# Fitting a helical minibinder to a DOMON-like protein

The binder covers a surface made mostly of β-strands, where aromatic rings and valines lie among charged side chains, many of them acidic. This surface belongs to a DOMON-like domain-containing protein from Sphingomonadaceae.

Target sequence: MAQVLSKSALVPHPASAAAPVRLGTKLSLVGTDVLKAEFVAIGDIGRVLIPAPAIPERRDELWRHTCFELFFREGASGAYHEFNFAPSRHWAAYRFDSYREGMAPSAVTGVDIYLETDPTRFALTAWLDVRPFRGIYGKHVSLTAVIEETDGTKSYWALAHPPGKPDFHDPACFVLELPAAGTA

Starting minibinder, 94 residues: EELSEEEKKEDEKERHEFIDDLHYIKFLIKRRLRSKDPKKREEAKKIKKEYIKIKQELGKLEKNLTPENKKKLYKMWRDPKMQKLLKKMIKALQ

This is the structural model for those sequences.
């Protein structure tokens, strides 16, 4: 049984035209140590350019096309992790020492991705083992998406956006604090 | 015929719980197979065989979503024996 940790909407960055969808997210914990991240788009899915499903594997630069992302901080040090999940079932995982510095592959052992697609609804669900990160309770999190439309238009979605250009790595984006253990 | 909103919510809950259990079992099997205890590794191998059978049956149905296969998927998600089997696997792997 999954324990719900958060439900949140993503908002489009004001500098870009929003795609004709609404984006919702849900984070849950399965057992004590498998994080389930759901990204759901509701609206005119036919206008969203969704990469075709492929063999699951680790790939870089997934943000060039429609892509969903999870970030979380390790603690007060400024170090954080970025996970990218694509409709192709490709994924990426990175650790940064600080804001965009010291990028290295993350310690995650793998990511499962499950897709559901209808004309008005698209959902991507990712499962990942969070034991390498000593769990997820109490961590500060950001959730984001890049939505590419069939006409090439891109929009950038997040829980919060810093001033200026879209920047998912900005510390101001990490507005979601997950519950402490035993309170969720 | 057409399901009520409450029946649709209950069907969706059962599907989500089924899918969650399968993904969780996969992670638990991987962990147990790395155990230094050979009894735990052997138990995980037995559970993995049953897990693979379930995944193969699900995959056959999902590959070809005819009305008949959609009905079979629905039956599989709601089957109390299947639900008990998945929970038993989880308990054994924890």
């Amino acid at each position: 049984m999954a324990q719900v940790l958060s439900k949140s909407a993503l908002v489009p960055h004001p500098a870009s035209a929003a795609a004709p969808v609404r984006l919702g997210t849900k984070l849950s914990l399965v057992g004590t140590d498998v994080l389930k991240a759901e990204f759901v788009a509701i609206g005119d899915i036919g206008r969203v350019l969704i990469p075709a499903p492929a063999i699951p594997e680790r790939r870089d630069e997934l943000w060039r096309h429609t892509c969903f992302e999870l970030f979380f901080r390790e603690g007060a040090s400024g170090a954080y992790h970025e996970f990218n999940f694509a409709p192709s079932r490709h994924w990426a995982a990175y650790r940064f020492d600080s804001y965009r510095e010291g990028m290295a592959p993350s310690a995650v052992t793998g990511v499962d991705i499950y897709l559901e697609t209808d004309p008005t609804r698209f959902a991507l669900t990712a499962w990942l083992d969070v034991r390498p990160f000593r769990g997820i309770y109490g961590k500060h999190v950001s959730l984001t998406a890049v939505i590419e439309e069939t006409d090439g238009t891109k929009s950038y979605w997040a829980l919060a956006h810093p001033p200026g250009k879209p920047d998912f790595h900005d510390p101001a984006c990490f507005v979601l604090e997950l519950p402490a253990a035993g309170t969720a | 015929e057409e399901l009520s909103e409450e029946e649709k919510k209950e069907d969706e809950k059962e599907r989500h719980e089924f899918i969650d259990d399968l993904h969780y079992i996969k992670f638990l099997i991987k962990r147990r197979l790395r155990s230094k205890d050979p009894k735990k590794r052997e138990e995980a191998k037995k559970i993995k065989k049953e897990y693979i059978k379930i995944k193969q049956e699900l995959g056959k149905l999902e590959k070809n979503l005819t009305p008949e296969n959609k009905k079979k998927l629905y039956k599989m998600w709601r089957d109390p024996k299947m639900q008990k089997l998945l929970k038993k696997m989880i308990k054994a792997l924890q």

All structures and binding outcomes here come from computation, not experiment. The starting design rests its first helix across target V34, Y114 and W127. Each variant is built on the best design so far, called the current lead, and compared with it. Mutations always refer to the binder and lie in its first helix unless noted.

## 1. Y24E

Problem: What happens when glutamate replaces the tyrosine at position 24?

Solution: Y24E scores below the starting design, which stays the current lead. Tyrosine lies against target V30, G31 and V34, whereas glutamate reaches only the valines, probably leaving its charge poorly compensated. Binder I19 also loses target Y114, and binder R31 its salt bridge to target D129.

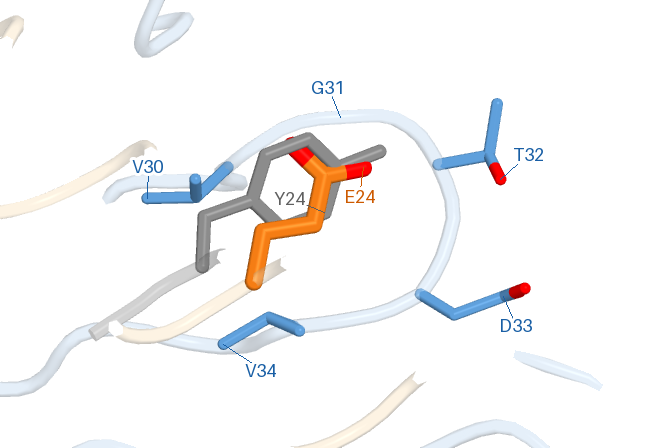
Y24E near target V30, G31 and V34, with the old side chain gray, the new one orange and target residues blue. The close-ups each come from a single predicted structure, whose polar contacts are dashed; the text goes by what most predictions agree on, which may be fewer bonds.

## 2. E17F

Problem: How does phenylalanine fare in place of glutamate 17?

Solution: E17F ranks lower and is dropped. Neither side chain makes lasting contact with the target, so the contacts do not explain the decline.

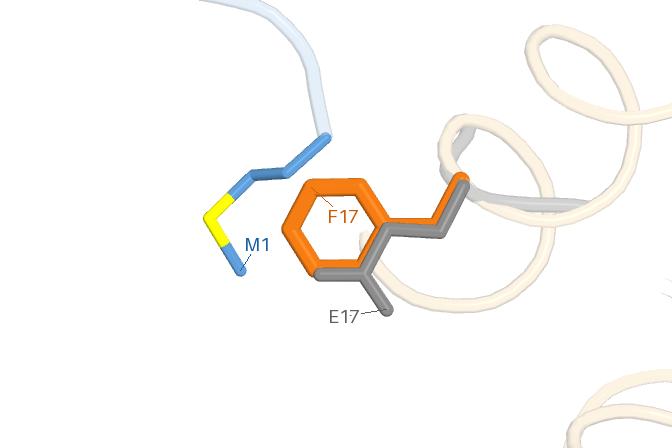
E17F, with target M1.

## 3. R31Q

Problem: What follows from exchanging arginine 31 for neutral glutamine?

Solution: R31Q is predicted to be harmful. Arginine forms salt bridges with target D33 and D129, despite sitting against the positive target R131. Glutamine hydrogen-bonds to R131 instead, which apparently does not repay the lost bridges.

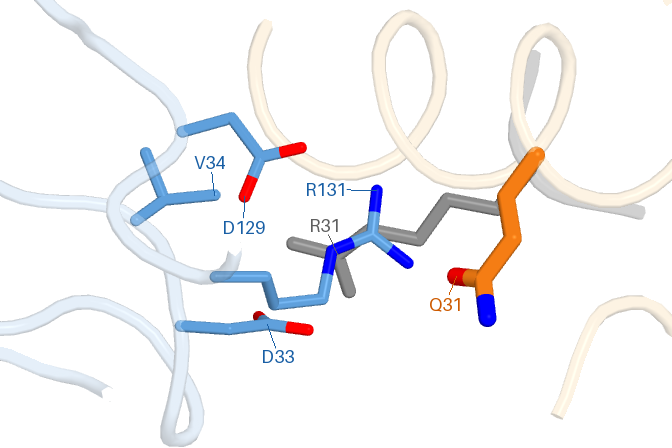
R31Q among target D33, V34, D129 and R131.

## 4. R31E

Problem: And if the charge at position 31 is reversed?

Solution: R31E scores far below the current lead. Glutamate pairs with target R131 but gives up the bridges to target D33 and D129. Repulsion from those aspartates could explain why an acid costs more than glutamine.

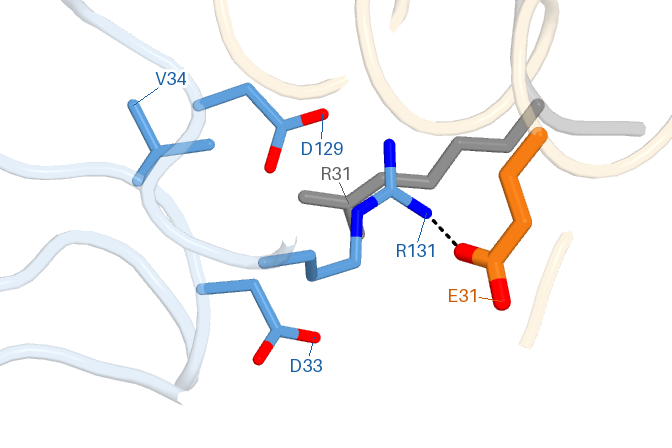
R31E among target D33, V34, D129 and R131.

## 5. D11L

Problem: What does leucine do in place of aspartate 11?

Solution: D11L is predicted to be harmless, ranking about level, and is not kept. Neither residue steadily engages the target.

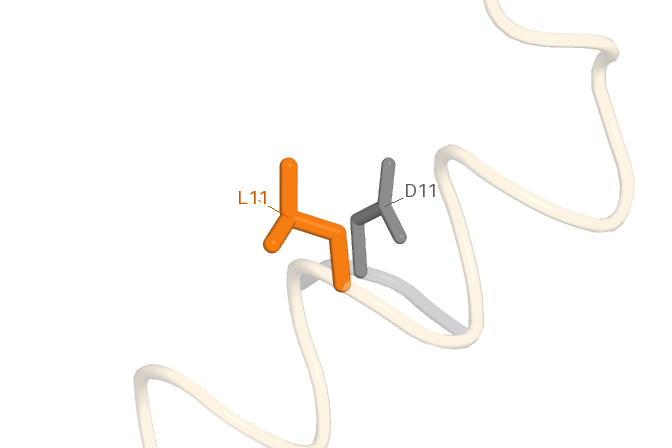
D11L, with no target residue near enough to draw.

## 6. I19M

Problem: How does flexible methionine compare with branched isoleucine at position 19?

Solution: I19M ranks higher and becomes the current lead. Isoleucine rests on target Y114 and W127, yet methionine has no consistent partner, so the benefit may be indirect. Binder H23 gains contact with target Y114, binder Y24 reaches target W127, and binder K30 forms a salt bridge with target D112. In exchange, D112 loses its hydrogen bond to binder H23 and its packing with binder K26, and Y24 leaves target G31.

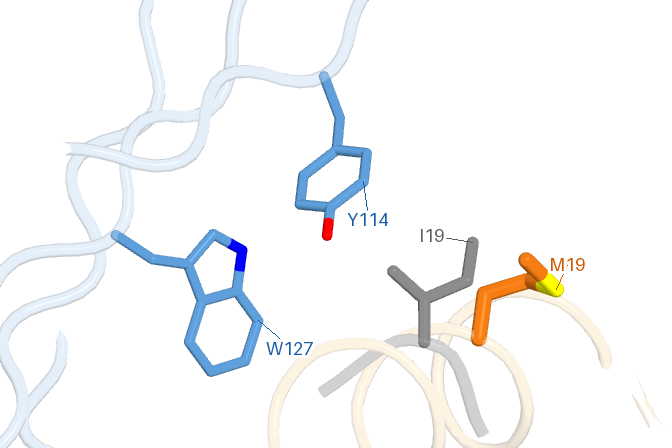
I19M beside target Y114 and W127.

## 7. K30H

Problem: What is the effect of turning lysine 30 into histidine?

Solution: K30H is predicted to destabilize the complex. The salt bridge to target D112 disappears with nothing in its place, plausibly because histidine is shorter and mostly uncharged.

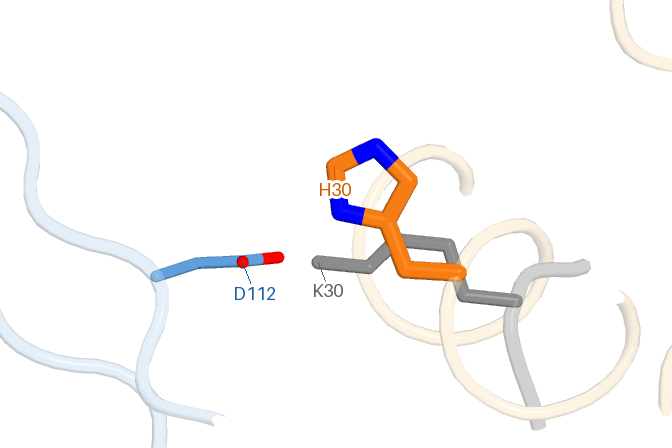
K30H, with target D112.

## 8. R34S

Problem: How does the design respond when arginine 34 becomes serine?

Solution: R34S scores below the current lead. Arginine's hydrogen bond to target T109 is lost, and the binder shifts. Contacts rearrange: binder M19 picks up target Y114, for example, while binder Y24 leaves target W127 and binder K30 leaves target D112. The cost may come from the lost bond or the wider movement.

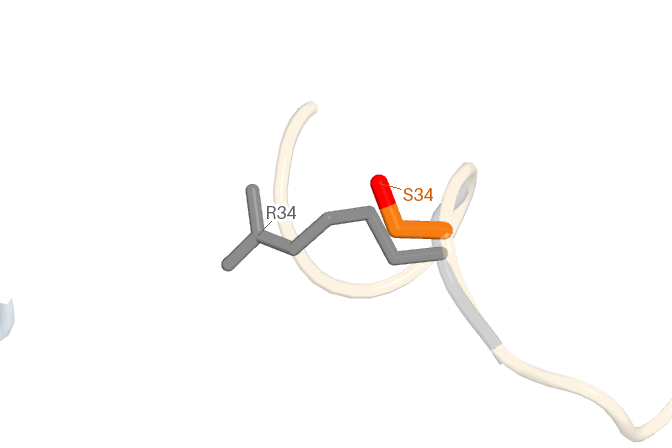
R34S, with the old binder overlaid on the new pose and no target residue in range.

## 9. R31E

Problem: With M19 now present, what does glutamate do at position 31?

Solution: R31E again ranks far lower. It trades the bridges to target D33 and D129 for pairing with target R131. The binder also moves, and despite new contacts earlier in the helix, its H23 loses target Y114 and its Y24 and F27 lose target W127. The acidic neighbors seem to decide which charge fits.

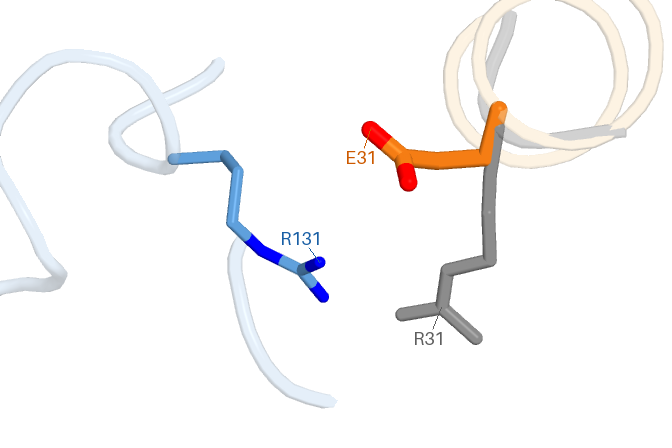
R31E near target R131, with the old binder overlaid on the new pose.

## 10. D20V

Problem: What comes of replacing aspartate 20 with valine?

Solution: D20V is predicted to stabilize the complex and joins I19M in the current lead. Aspartate forms a salt bridge with target K36 and touches target W127, while valine sits against target Y114 and W127. A nonpolar side chain likely suits these rings because covering them no longer strips water from a charge. Binder H16 also gains a hydrogen bond to target E116, and binder M19 meets Y114.

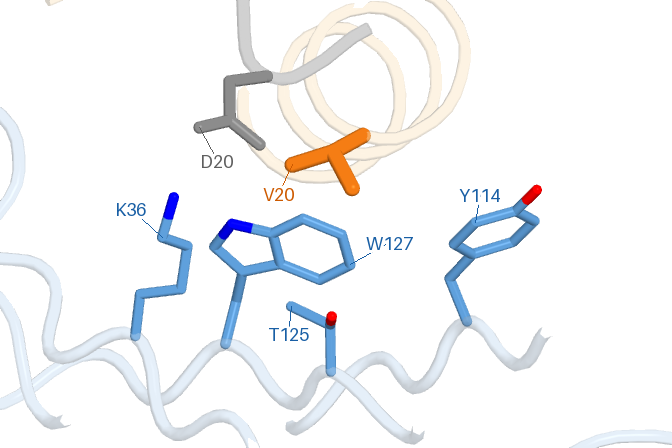
D20V among target K36, Y114, T125 and W127.

## 11. R34P

Problem: Where does a variant with proline at position 34 rank?

Solution: R34P scores about level with the current lead and is not adopted. By now arginine only grazes target T109, so it may have less to lose than in variant 8. Proline makes no regular contact, and the bridge from binder K30 to target D112 vanishes without evident cost, suggesting that it is dispensable in this design.

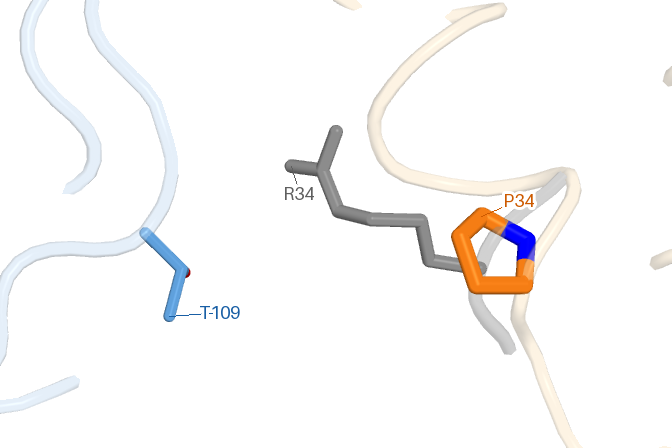
R34P, with target T109.

## 12. F27A

Problem: What happens when phenylalanine 27 becomes alanine?

Solution: F27A is predicted to be very harmful, and the binder can no longer be placed reliably. The ring covers target V34, D112, W127 and D129, a space that a methyl group presumably cannot fill.

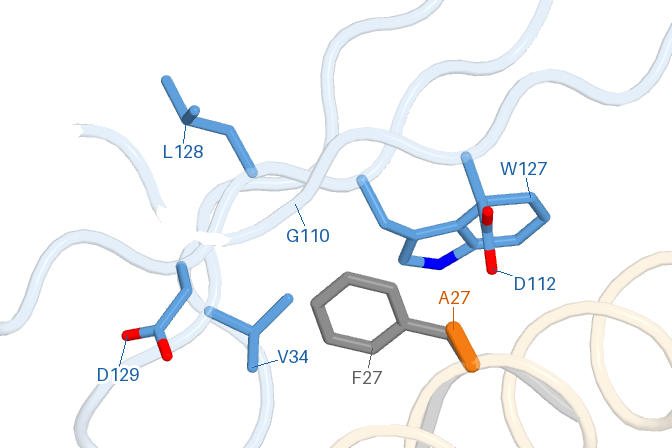
F27A overlaid on the earlier pose, near target V34, D112, W127 and D129.

## 13. H16A

Problem: How does alanine fare in place of histidine 16?

Solution: H16A ranks lower. Histidine leans on target E116 and hydrogen-bonds to it. Alanine scarcely reaches E116 and has no side-chain donor, which probably accounts for the drop.

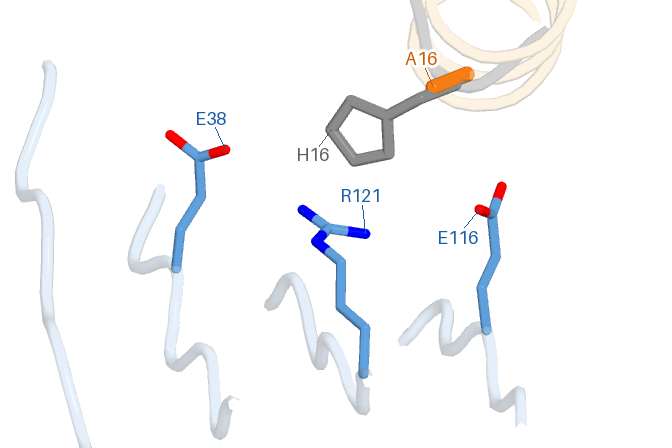
H16A near target E38, E116 and R121.

## 14. H23I

Problem: What does swapping histidine 23 for isoleucine do?

Solution: H23I scores far below the current lead, with no dependable binding arrangement. Histidine nestles against target Y114 and W127. Its flat, polar ring may fit there in a way that a branched hydrocarbon cannot.

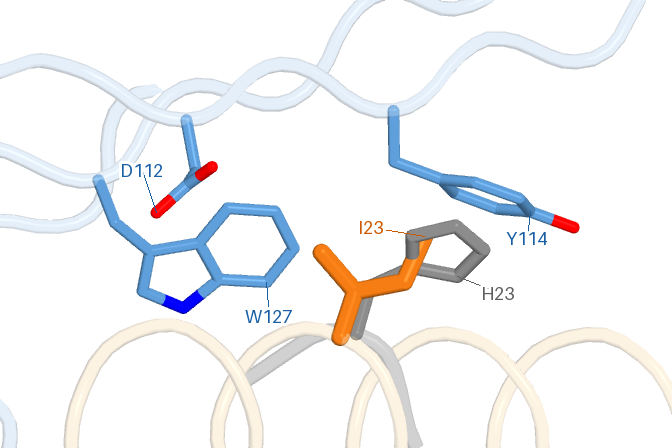
H23I beside target D112, Y114 and W127.

## 15. F27D

Problem: How does aspartate compare with phenylalanine at position 27?

Solution: F27D is predicted to destabilize the complex severely, leaving the binder's position uncertain. As with alanine, the ring that meets target V34 and W127 is gone. Placing an acid near target D112 and D129 may add repulsion.

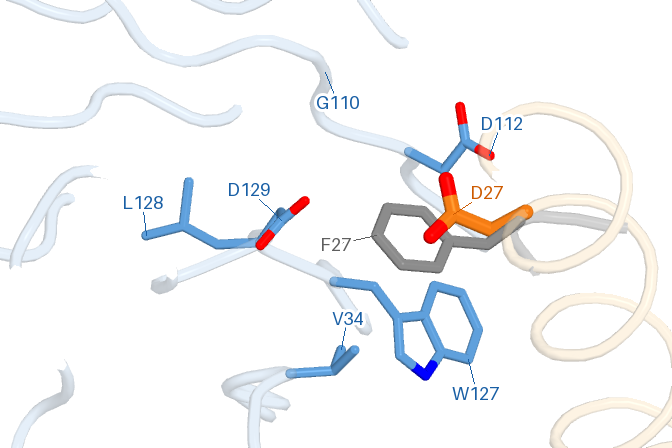
F27D overlaid on the earlier pose, near target V34, D112, W127 and D129.

## 16. Q94M

Problem: What if glutamine 94, in the binder's terminal loop, becomes methionine?

Solution: Q94M ranks lower. Glutamine hydrogen-bonds to the backbone of target G31, while methionine only brushes target M1 and G31. The missing bond is a plausible cause, though binder R15 also switches its salt bridge from target E116 to D118.

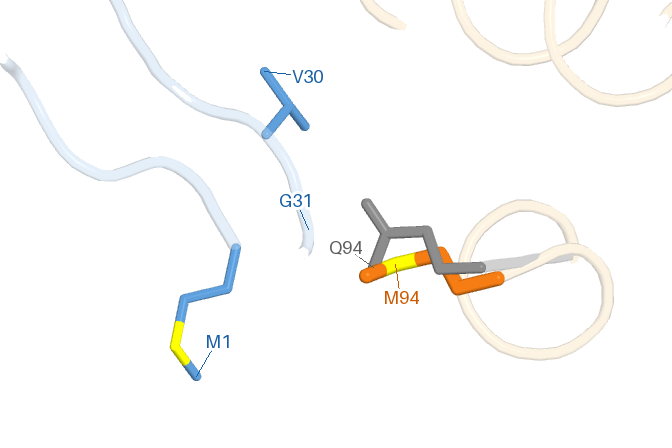
Q94M near target M1, V30 and G31.

## 17. Y24E

Problem: With M19 and V20 present, what does glutamate do at position 24?

Solution: Y24E is predicted to be helpful and enters the current lead. Tyrosine touches target V30, V34 and W127. Glutamate keeps V30 and W127, hydrogen-bonds to W127 and forms a salt bridge with target K36. Binder L28 also settles against V30, while binder Q94 loses its hydrogen bond to target G31.

In variant 1, where this mutation scores below the start, binder D20 already pairs with K36. D20V probably frees that lysine for E24, although the two backgrounds also differ by I19M.

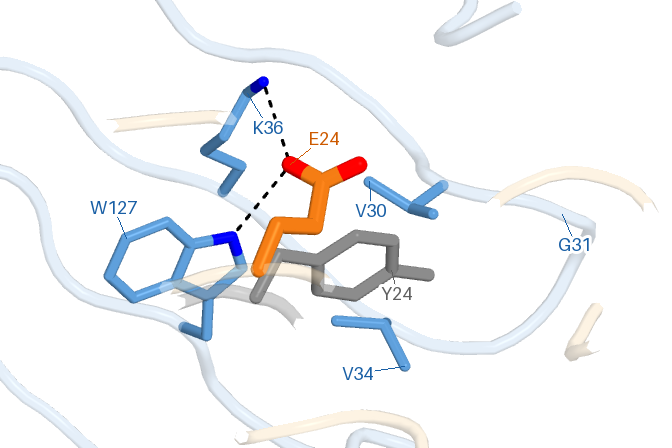
Y24E among target V30, V34, K36 and W127.

## What this target wants

The best design carries I19M+D20V+Y24E and ranks far higher than the start, with a confidently predicted interface.

Final sequence: EELSEEEKKEDEKERHEFMVDLHEIKFLIKRRLRSKDPKKREEAKKIKKEYIKIKQELGKLEKNLTPENKKKLYKMWRDPKMQKLLKKMIKALQ

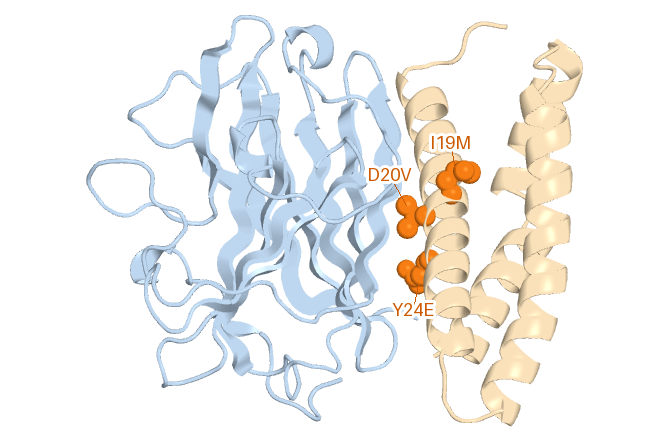
The whole final complex, with the target pale blue, the binder pale orange and side chains that differ from the start as orange spheres.

The predictions favor a helix anchored by binder F27, H23 and R31: a large aromatic ring over target V34 and W127, a histidine against target Y114 and W127, and a positive charge reaching target D33 and D129. Around these, they favor methionine at 19, nonpolar valine at 20, and polar side chains at 16 and 94, facing target E116 and G31 respectively. Glutamate is favored at 24 when it can pair with target K36. Binder K30 and R34 appear to matter only in some backgrounds.

The predictions argue most strongly against a small or acidic residue at 27, isoleucine at 23 and an acid at 31. They also disfavor acids at both 20 and 24, so these neighbors on the helix are best chosen together.